# Mutating a minibinder against a type II thioesterase

The target is a thioesterase II family protein from Eubacteriales, possibly one domain of a longer chain. The binder is a helical minibinder of 81 residues.

Target sequence: MSPIKLICLPYAGGSVSMYRDWSRKTGEPIEVELIELAGRGVRYKEPAYKTFNEMIDDIFNKCKLVIGDSDFSFFGYSMGSILAFELSRQFKIRLCKEPNHLFVAASNAPQISYEMSQKQFGNLSIAELDERIIKMGGIPDEIKSNQAYFELCMSLIRHDLDIACNYHYSNIPYQLNCEVTVLCGKDDPQVDMKRITEWDNTTLEKCSYYFFEGDHFFIREFDDEIIKVVNHQLKANTN

Starting binder: GMTKEEKLKLVQFLSVNAVLQLSPENQTKSMKVAIKYFNGDADVLDSEELLKQARKELSKYMLKEDVDILFDNIYDVIDEQ

Folding the sequences together gives this model.
């Protein structure tokens, strides 16, 4: 069996460490590749990105080296979903390569992403933004009750959200030629469940939907179930 | 170069970044450990004994690879000129 590279992309404020054990849990022929963003993990000394395009260019160049001539797929979560979609587009345009599959989690479709981001985070004071971020969930009480750690946590999240919220879907339509799998928490306030099926319009192929109990951070409780979906979709197509 | 206090703040940042992706229970437990060791006196960065204790406690709640990355980064910060 030829290996399939799976590039996993984190949410705002996150790190590839959220996927650290996925290599053990996915198994052959899937090879999980963790490519860290600037400003965190092993790249903590690097300056943070100033724009979405800077982030995409950095990760594209690293993905290109890691993927080489291999079959590949992307898994993105929240911010990482939009990054994964755009990386798929960049690979097609610049290298004439397409992923085998695109997995996206906790995210609206890219064509409505800017509208939804502005509704959630546009024109907010820092205090209002912090309240909205806290409402998303995923921040433990120990951080919220410790002012120094709270400021560090919120600074990281705000910065990544600013980058992600300024993503603009191209006016020139792009549709993938691979299947797309969409994973969502049923109680995720960041996702418009009435419009989640707009992901159908991002691909010429099948779009599959999986819904989990929980909020925007459902991965923290359901990573084993998410990995079962990934295995099902990638291994079912390896005849 | 960085003062010891600036180094501690960077260690706090690295700790938050490492902990935030964990399951809710492990986030809570790991964050309590990080606060125990890194929320106070920057002199903790001079104590190999305290750093080894922090590593041991965090290893209960974090994957080995993530603990290794975190402490490699912490020692890199400590050694920063």
């Amino acid at each position: 069996m030829s290996p399939i590279k799976l590039i996993c992309l984190p949410y705002a404020g996150g790190s590839v460490s959220m996927y650290r054990d996925w290599s053990r849990k996915t198994g052959e022929p899937i090879e999980v590749e963790l490519i860290e963003l600037a400003g965190r993990g092993v790249r903590y000394k690097e300056p943070a990105y100033k724009t979405f395009n800077e982030m995409i260019d950095d990760i594209f160049n690293k993905c290109k080296l890691v993927i080489g001539d291999s079959d590949f797929s992307f898994f993105g979560y929240s911010m990482g979903s939009i990054l994964a979609f755009e990386l798929s587009r960049q690979f097609k345009i610049r290298l004439c390569k397409e992923p085998n599959h695109l997995f996206v989690a906790a995210s609206n479709a890219p064509q409505i992403s800017y509208e939804m981001s502005q509704k959630q985070f546009g024109n907010l004071s820092i205090a209002e933004l912090d309240e909205r971020i806290i409402k998303m969930g995923g921040i433990p009480d120990e951080i919220k009750s410790n002012q120094a750690y709270f400021e560090l946590c919120m600074s990281l999240i705000r910065h990544d959200l600013d980058i992600a919220c300024n993503y603009h879907y191209s006016n020139i339509p792009y549709q993938l030629n691979c299947e797309v799998t969409v994973l969502c928490g049923k109680d995720d306030p960041q996702v418009d469940m009435k419009r989640i099926t707009e992901w159908d319009n991002t691909t010429l192929e099948k779009c599959s939907y999986y819904f989990f109990e929980g909020d925007h951070f459902f991965i923290r409780e359901f990573d084993d179930e998410i990995i079962k979906v990934v295995n099902h979709q990638l291994k079912a197509n390896t005849n | 170069g960085m003062t010891k206090e600036e180094k501690l703040k960077l260690v706090q940042f690295l700790s938050v970044n490492a902990v935030l992706q964990l399951s809710p229970e492990n986030q809570t437990k790991s964050m309590k450990v990080a606060i125990k060791y890194f929320n106070g006196d920057a002199d903790v960065l001079d104590s190999e004994e305290l750093l080894k204790q922090a590593r041991k406690e965090l290893s209960k709640y974090m994957l080995k690879e993530d603990v290794d990355i975190l402490f490699d980064n912490i020692y890199d910060v400590i050694d920063e000129q």

The target's site combines helical residues, including R20, E142, I143, Y149, L152, C153 and R220, with loop residues such as Y44 and K45. Each variant is built on the current lead, the best design so far, and compared with it. All structures and effects on binding are computational predictions, not measurements.

## F38P

Binder F38 sits in a loop and only grazes target Y149. Predicted binding after F38P is far weaker, so the starting design remains the lead. No reliable pose emerges. Proline may distort the backbone just after helix 2, or the aromatic ring may support the binder's fold.

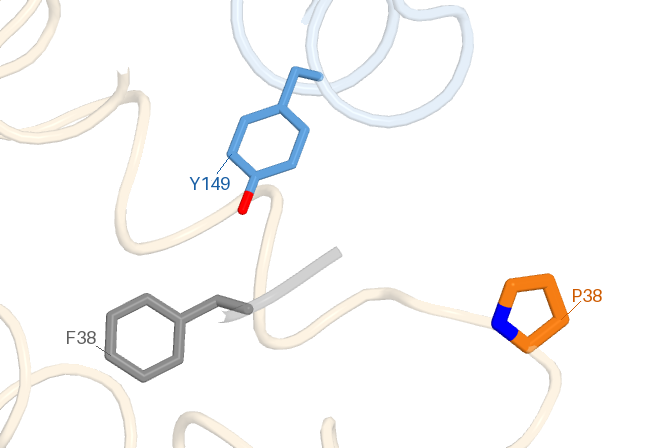
F38P laid onto the earlier pose near target Y149, with the old side chain gray, the new one orange and target residues blue. The close-ups each come from a single predicted structure, whose polar contacts are dashed; a bond that most other predictions lack is treated as absent in the text.

## I35P and F38H

Binder I35, in helix 2, rests against target E142, N146 and Y149, while F38 brushes Y149. With I35P and F38H, the binder is predicted to bind far less readily, and both are dropped. The pose is again uncertain. Proline could break the helix, but its effect cannot be separated from the histidine's.

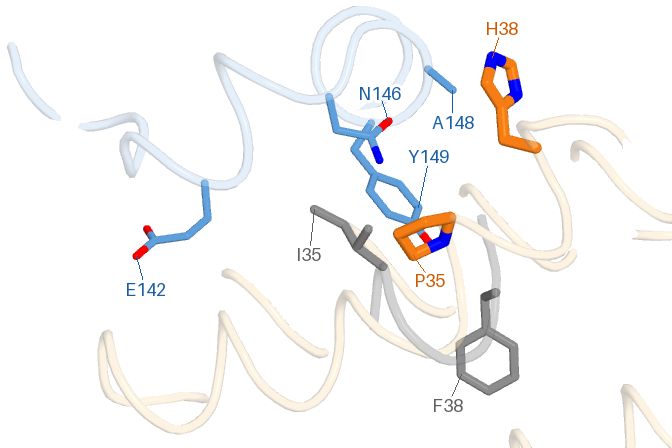
I35P and F38H with target E142, N146, A148 and Y149.

## S23F

Binder S23 is a loop residue at the fringe of target R220. The S23F variant performs on par with the current lead in the prediction and is not adopted. The ring lies against target R220 and D223, charged partners that probably offer little hydrophobic burial.

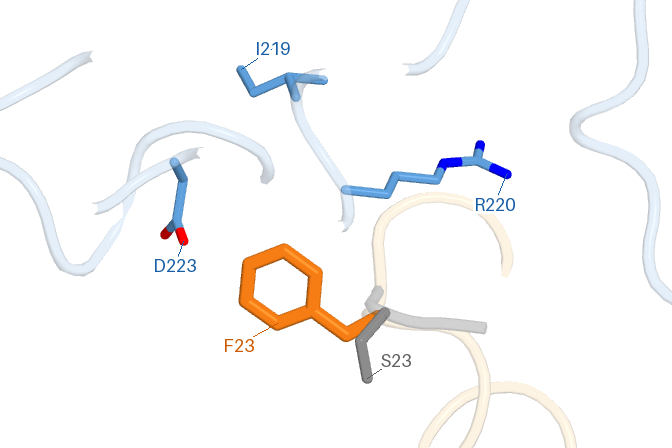
S23F with target I219, R220 and D223.

## M31G and L63K

Binder M31, in helix 2, contacts target E142, I143 and Y149, and loop residue L63 meets target R20 and D21. Together, M31G and L63K severely impair predicted binding and are discarded. The complex cannot be modelled with confidence. Glycine removes a hydrophobic side chain and lysine brings positive charge toward target R20, so either could be responsible.

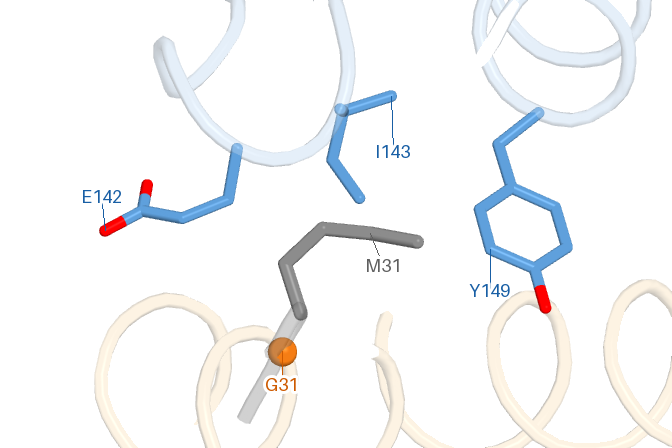
M31G with target E142, I143 and Y149.

## A18Q and T28K

Binder A18, in helix 1, has no consistent target contact, while T28, in helix 2, touches and hydrogen-bonds to target E142. Computed binding after A18Q and T28K is stronger, making this the current lead.

Q18 hydrogen-bonds to target S17, and K28 keeps contact with E142 without the hydrogen bond. Elsewhere, the backbone of binder L20 gains a hydrogen bond to target Y11, while binder N17 loses one to target G41. Glutamine's reach and lysine's charge could both help, but neither is tested alone.

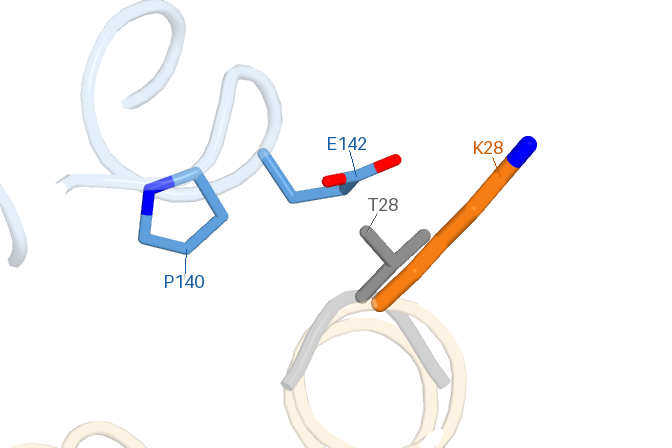
T28K with target P140 and E142.

## L20I

Binder L20, in helix 1, nestles against target I143 and C153, and its backbone hydrogen-bonds to target Y11 and R220. Carrying L20I, the binder is expected to bind about as before, so leucine stays. Isoleucine retains C153 and R220 but loses the other partners. A new hydrogen bond from binder Q21 to the backbone of target M18 may compensate.

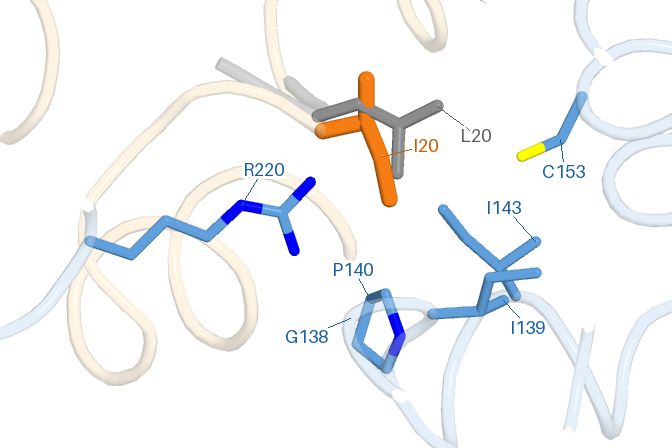
L20I with target G138, I139, P140, I143, C153 and R220.

## F13M and E80Y

Binder F13, in helix 1, covers target L152 and L156, and loop residue E80 forms a salt bridge with target K45. The F13M and E80Y variant fares far worse than the current lead in the prediction and is set aside. Methionine keeps only L152, and tyrosine touches K45 without pairing charges. Reduced hydrophobic packing, the lost salt bridge or both may explain the decline.

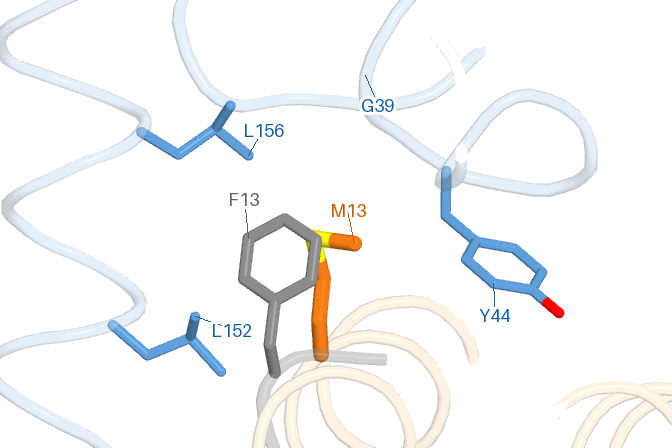
F13M with target G39, Y44, L152 and L156.

## L22W

Binder L22, in a loop, makes only glancing contact with target R220. L22W impairs predicted binding and is not kept. Tryptophan remains just as peripheral, and binder Q27 loses target P140 while other contacts form. These shifts do not clearly explain the result.

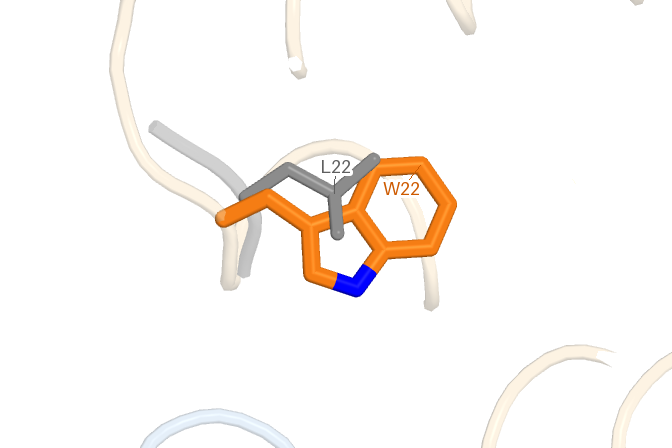
L22W, with no target residue close enough to be drawn.

## Q12R

Binder Q12, in helix 1, leans on target Y149. Modelled binding after Q12R is stronger, and this variant becomes the current lead. Arginine keeps the same partner, and elsewhere binder E65 gains a salt bridge with target R20. Arginine can interact favorably with aromatic rings, though the local contacts show no clear cause.

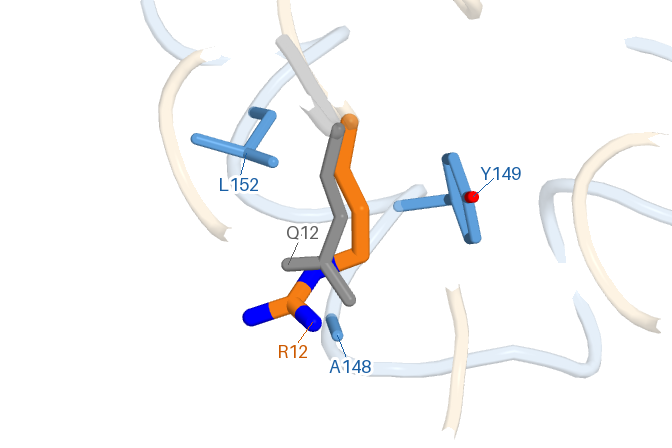
Q12R with target A148, Y149 and L152.

## V16T

Binder V16, in helix 1, fits against target I143, Y149 and C153. With V16T, the binder is predicted to bind less readily, so valine stays. Of those partners, threonine keeps only C153. It resembles valine in shape but swaps a methyl for a hydroxyl, which probably suits this hydrophobic patch poorly.

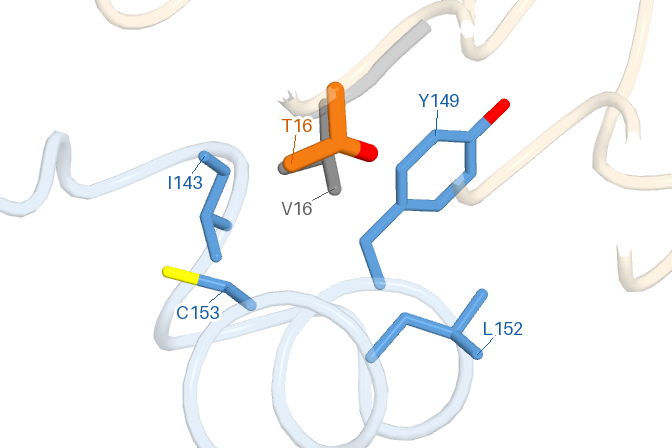
V16T with target I143, Y149, L152 and C153.

## R12M and L14A

In binder helix 1, R12 contacts target Y149 and L14 contacts target Y44. The R12M and L14A variant is predicted to perform worse than the current lead, and neither mutation is retained. Methionine spreads across target A148, Y149 and L152, while alanine loses Y44. That loss may outweigh the added packing, although methionine itself could be unfavorable.

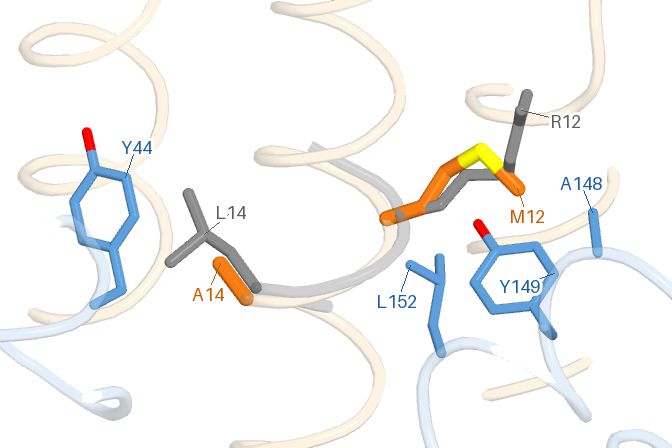
R12M and L14A with target Y44, A148, Y149 and L152.

## P24L and F38L

Binder P24, in helix 2, sits against target R220 and E221, while F38 skims target Y149. P24L with F38L sharply impairs computed binding, leaving the lead unchanged. L24 hardly reaches R220, L38 remains marginal, and binder E65 loses its salt bridge. The pair may disturb the two ends of helix 2, with each mutation's share unknown.

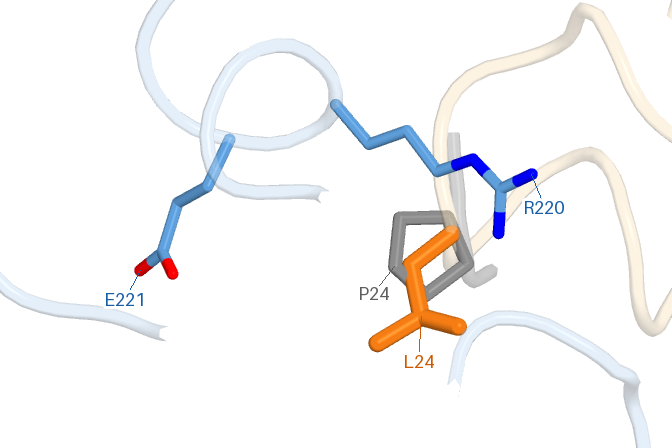
P24L with target R220 and E221.

## L63R and N73S

Binder L63 lies against target R20 and D21, while N73, in helix 5, contacts target Y44 and hydrogen-bonds to the backbone of target G41. Predicted binding after L63R and N73S is far weaker, and both are rejected.

R63 forms a salt bridge with target D21 but approaches the like charges of target R20 and R24. The shorter S73 holds no lasting contact. Repulsion and lost reach are both plausible causes.

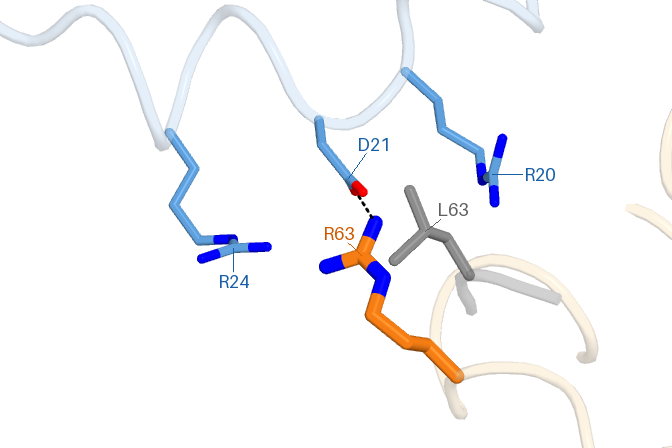
L63R with target R20, D21 and R24.

## R12Q and S15L

In binder helix 1, R12 touches target Y149, while S15 has no regular target partner. With R12Q and S15L, the binder is expected to bind more readily, giving a new current lead.

Q12 still meets Y149, and L15 only brushes it. Binder V16 gains target L152, and the backbone of binder F38 hydrogen-bonds to Y149. This variant differs only by S15L from the earlier A18Q and T28K lead, which points to leucine as the useful change. It may stabilize the helix or settle neighboring side chains.

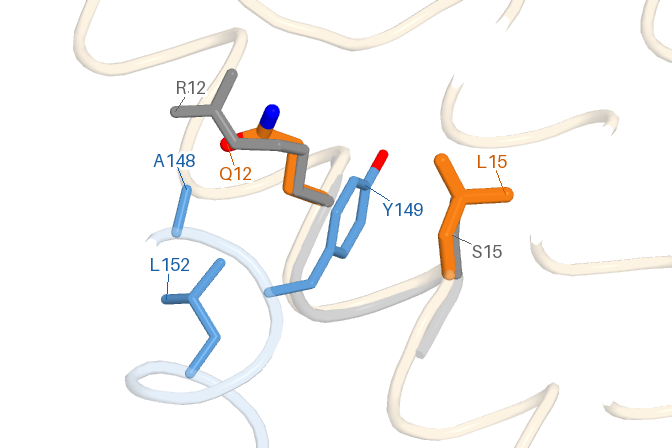
R12Q and S15L with target A148, Y149 and L152.

## L15F

Binder L15 sits at the edge of target Y149. The L15F variant is predicted to perform on par with the current lead, so leucine remains. Phenylalanine also just grazes Y149, and contacts elsewhere are both gained and lost. The position seems to accept either large hydrophobic residue.

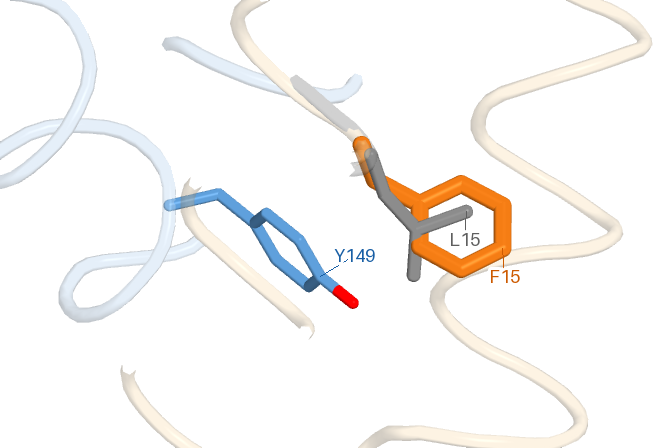
L15F with target Y149.

## The resulting design

The best design carries S15L, A18Q and T28K, with position 12 back to glutamine. Its modelled interface is confident, and its predicted binding is far better than the starting design's.

Final binder: GMTKEEKLKLVQFLLVNQVLQLSPENQKKSMKVAIKYFNGDADVLDSEELLKQARKELSKYMLKEDVDILFDNIYDVIDEQ

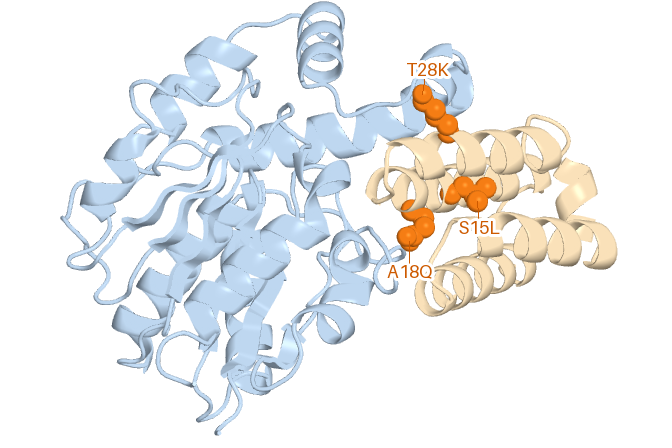
The final complex, with the target pale blue, the binder pale orange and side chains that differ from the start as orange spheres.

## What this target wants

The predictions favor hydrophobic binder residues over target I143, Y149, L152, C153 and L156: F13, V16, M31, I35, and leucine or isoleucine at 20. Binder L10, L14 and V77 cover target Y44. Leucine or phenylalanine suits binder position 15, and glutamine or arginine suits 12.

Around this core, the favored design pairs binder E65 and D66 with target R20, and binder D76 and E80 with target K45. Binder Q18, Q21 and N73 supply hydrogen bonds, and Q18 and K28 are supported as a pair.

The predictions argue against threonine at binder position 16, tryptophan at 22 and proline at 38. Evidence from paired mutations also cautions, less firmly, against shrinking binder L14, M31 or N73, replacing F13, P24, I35 or E80, and placing positive charge at 63.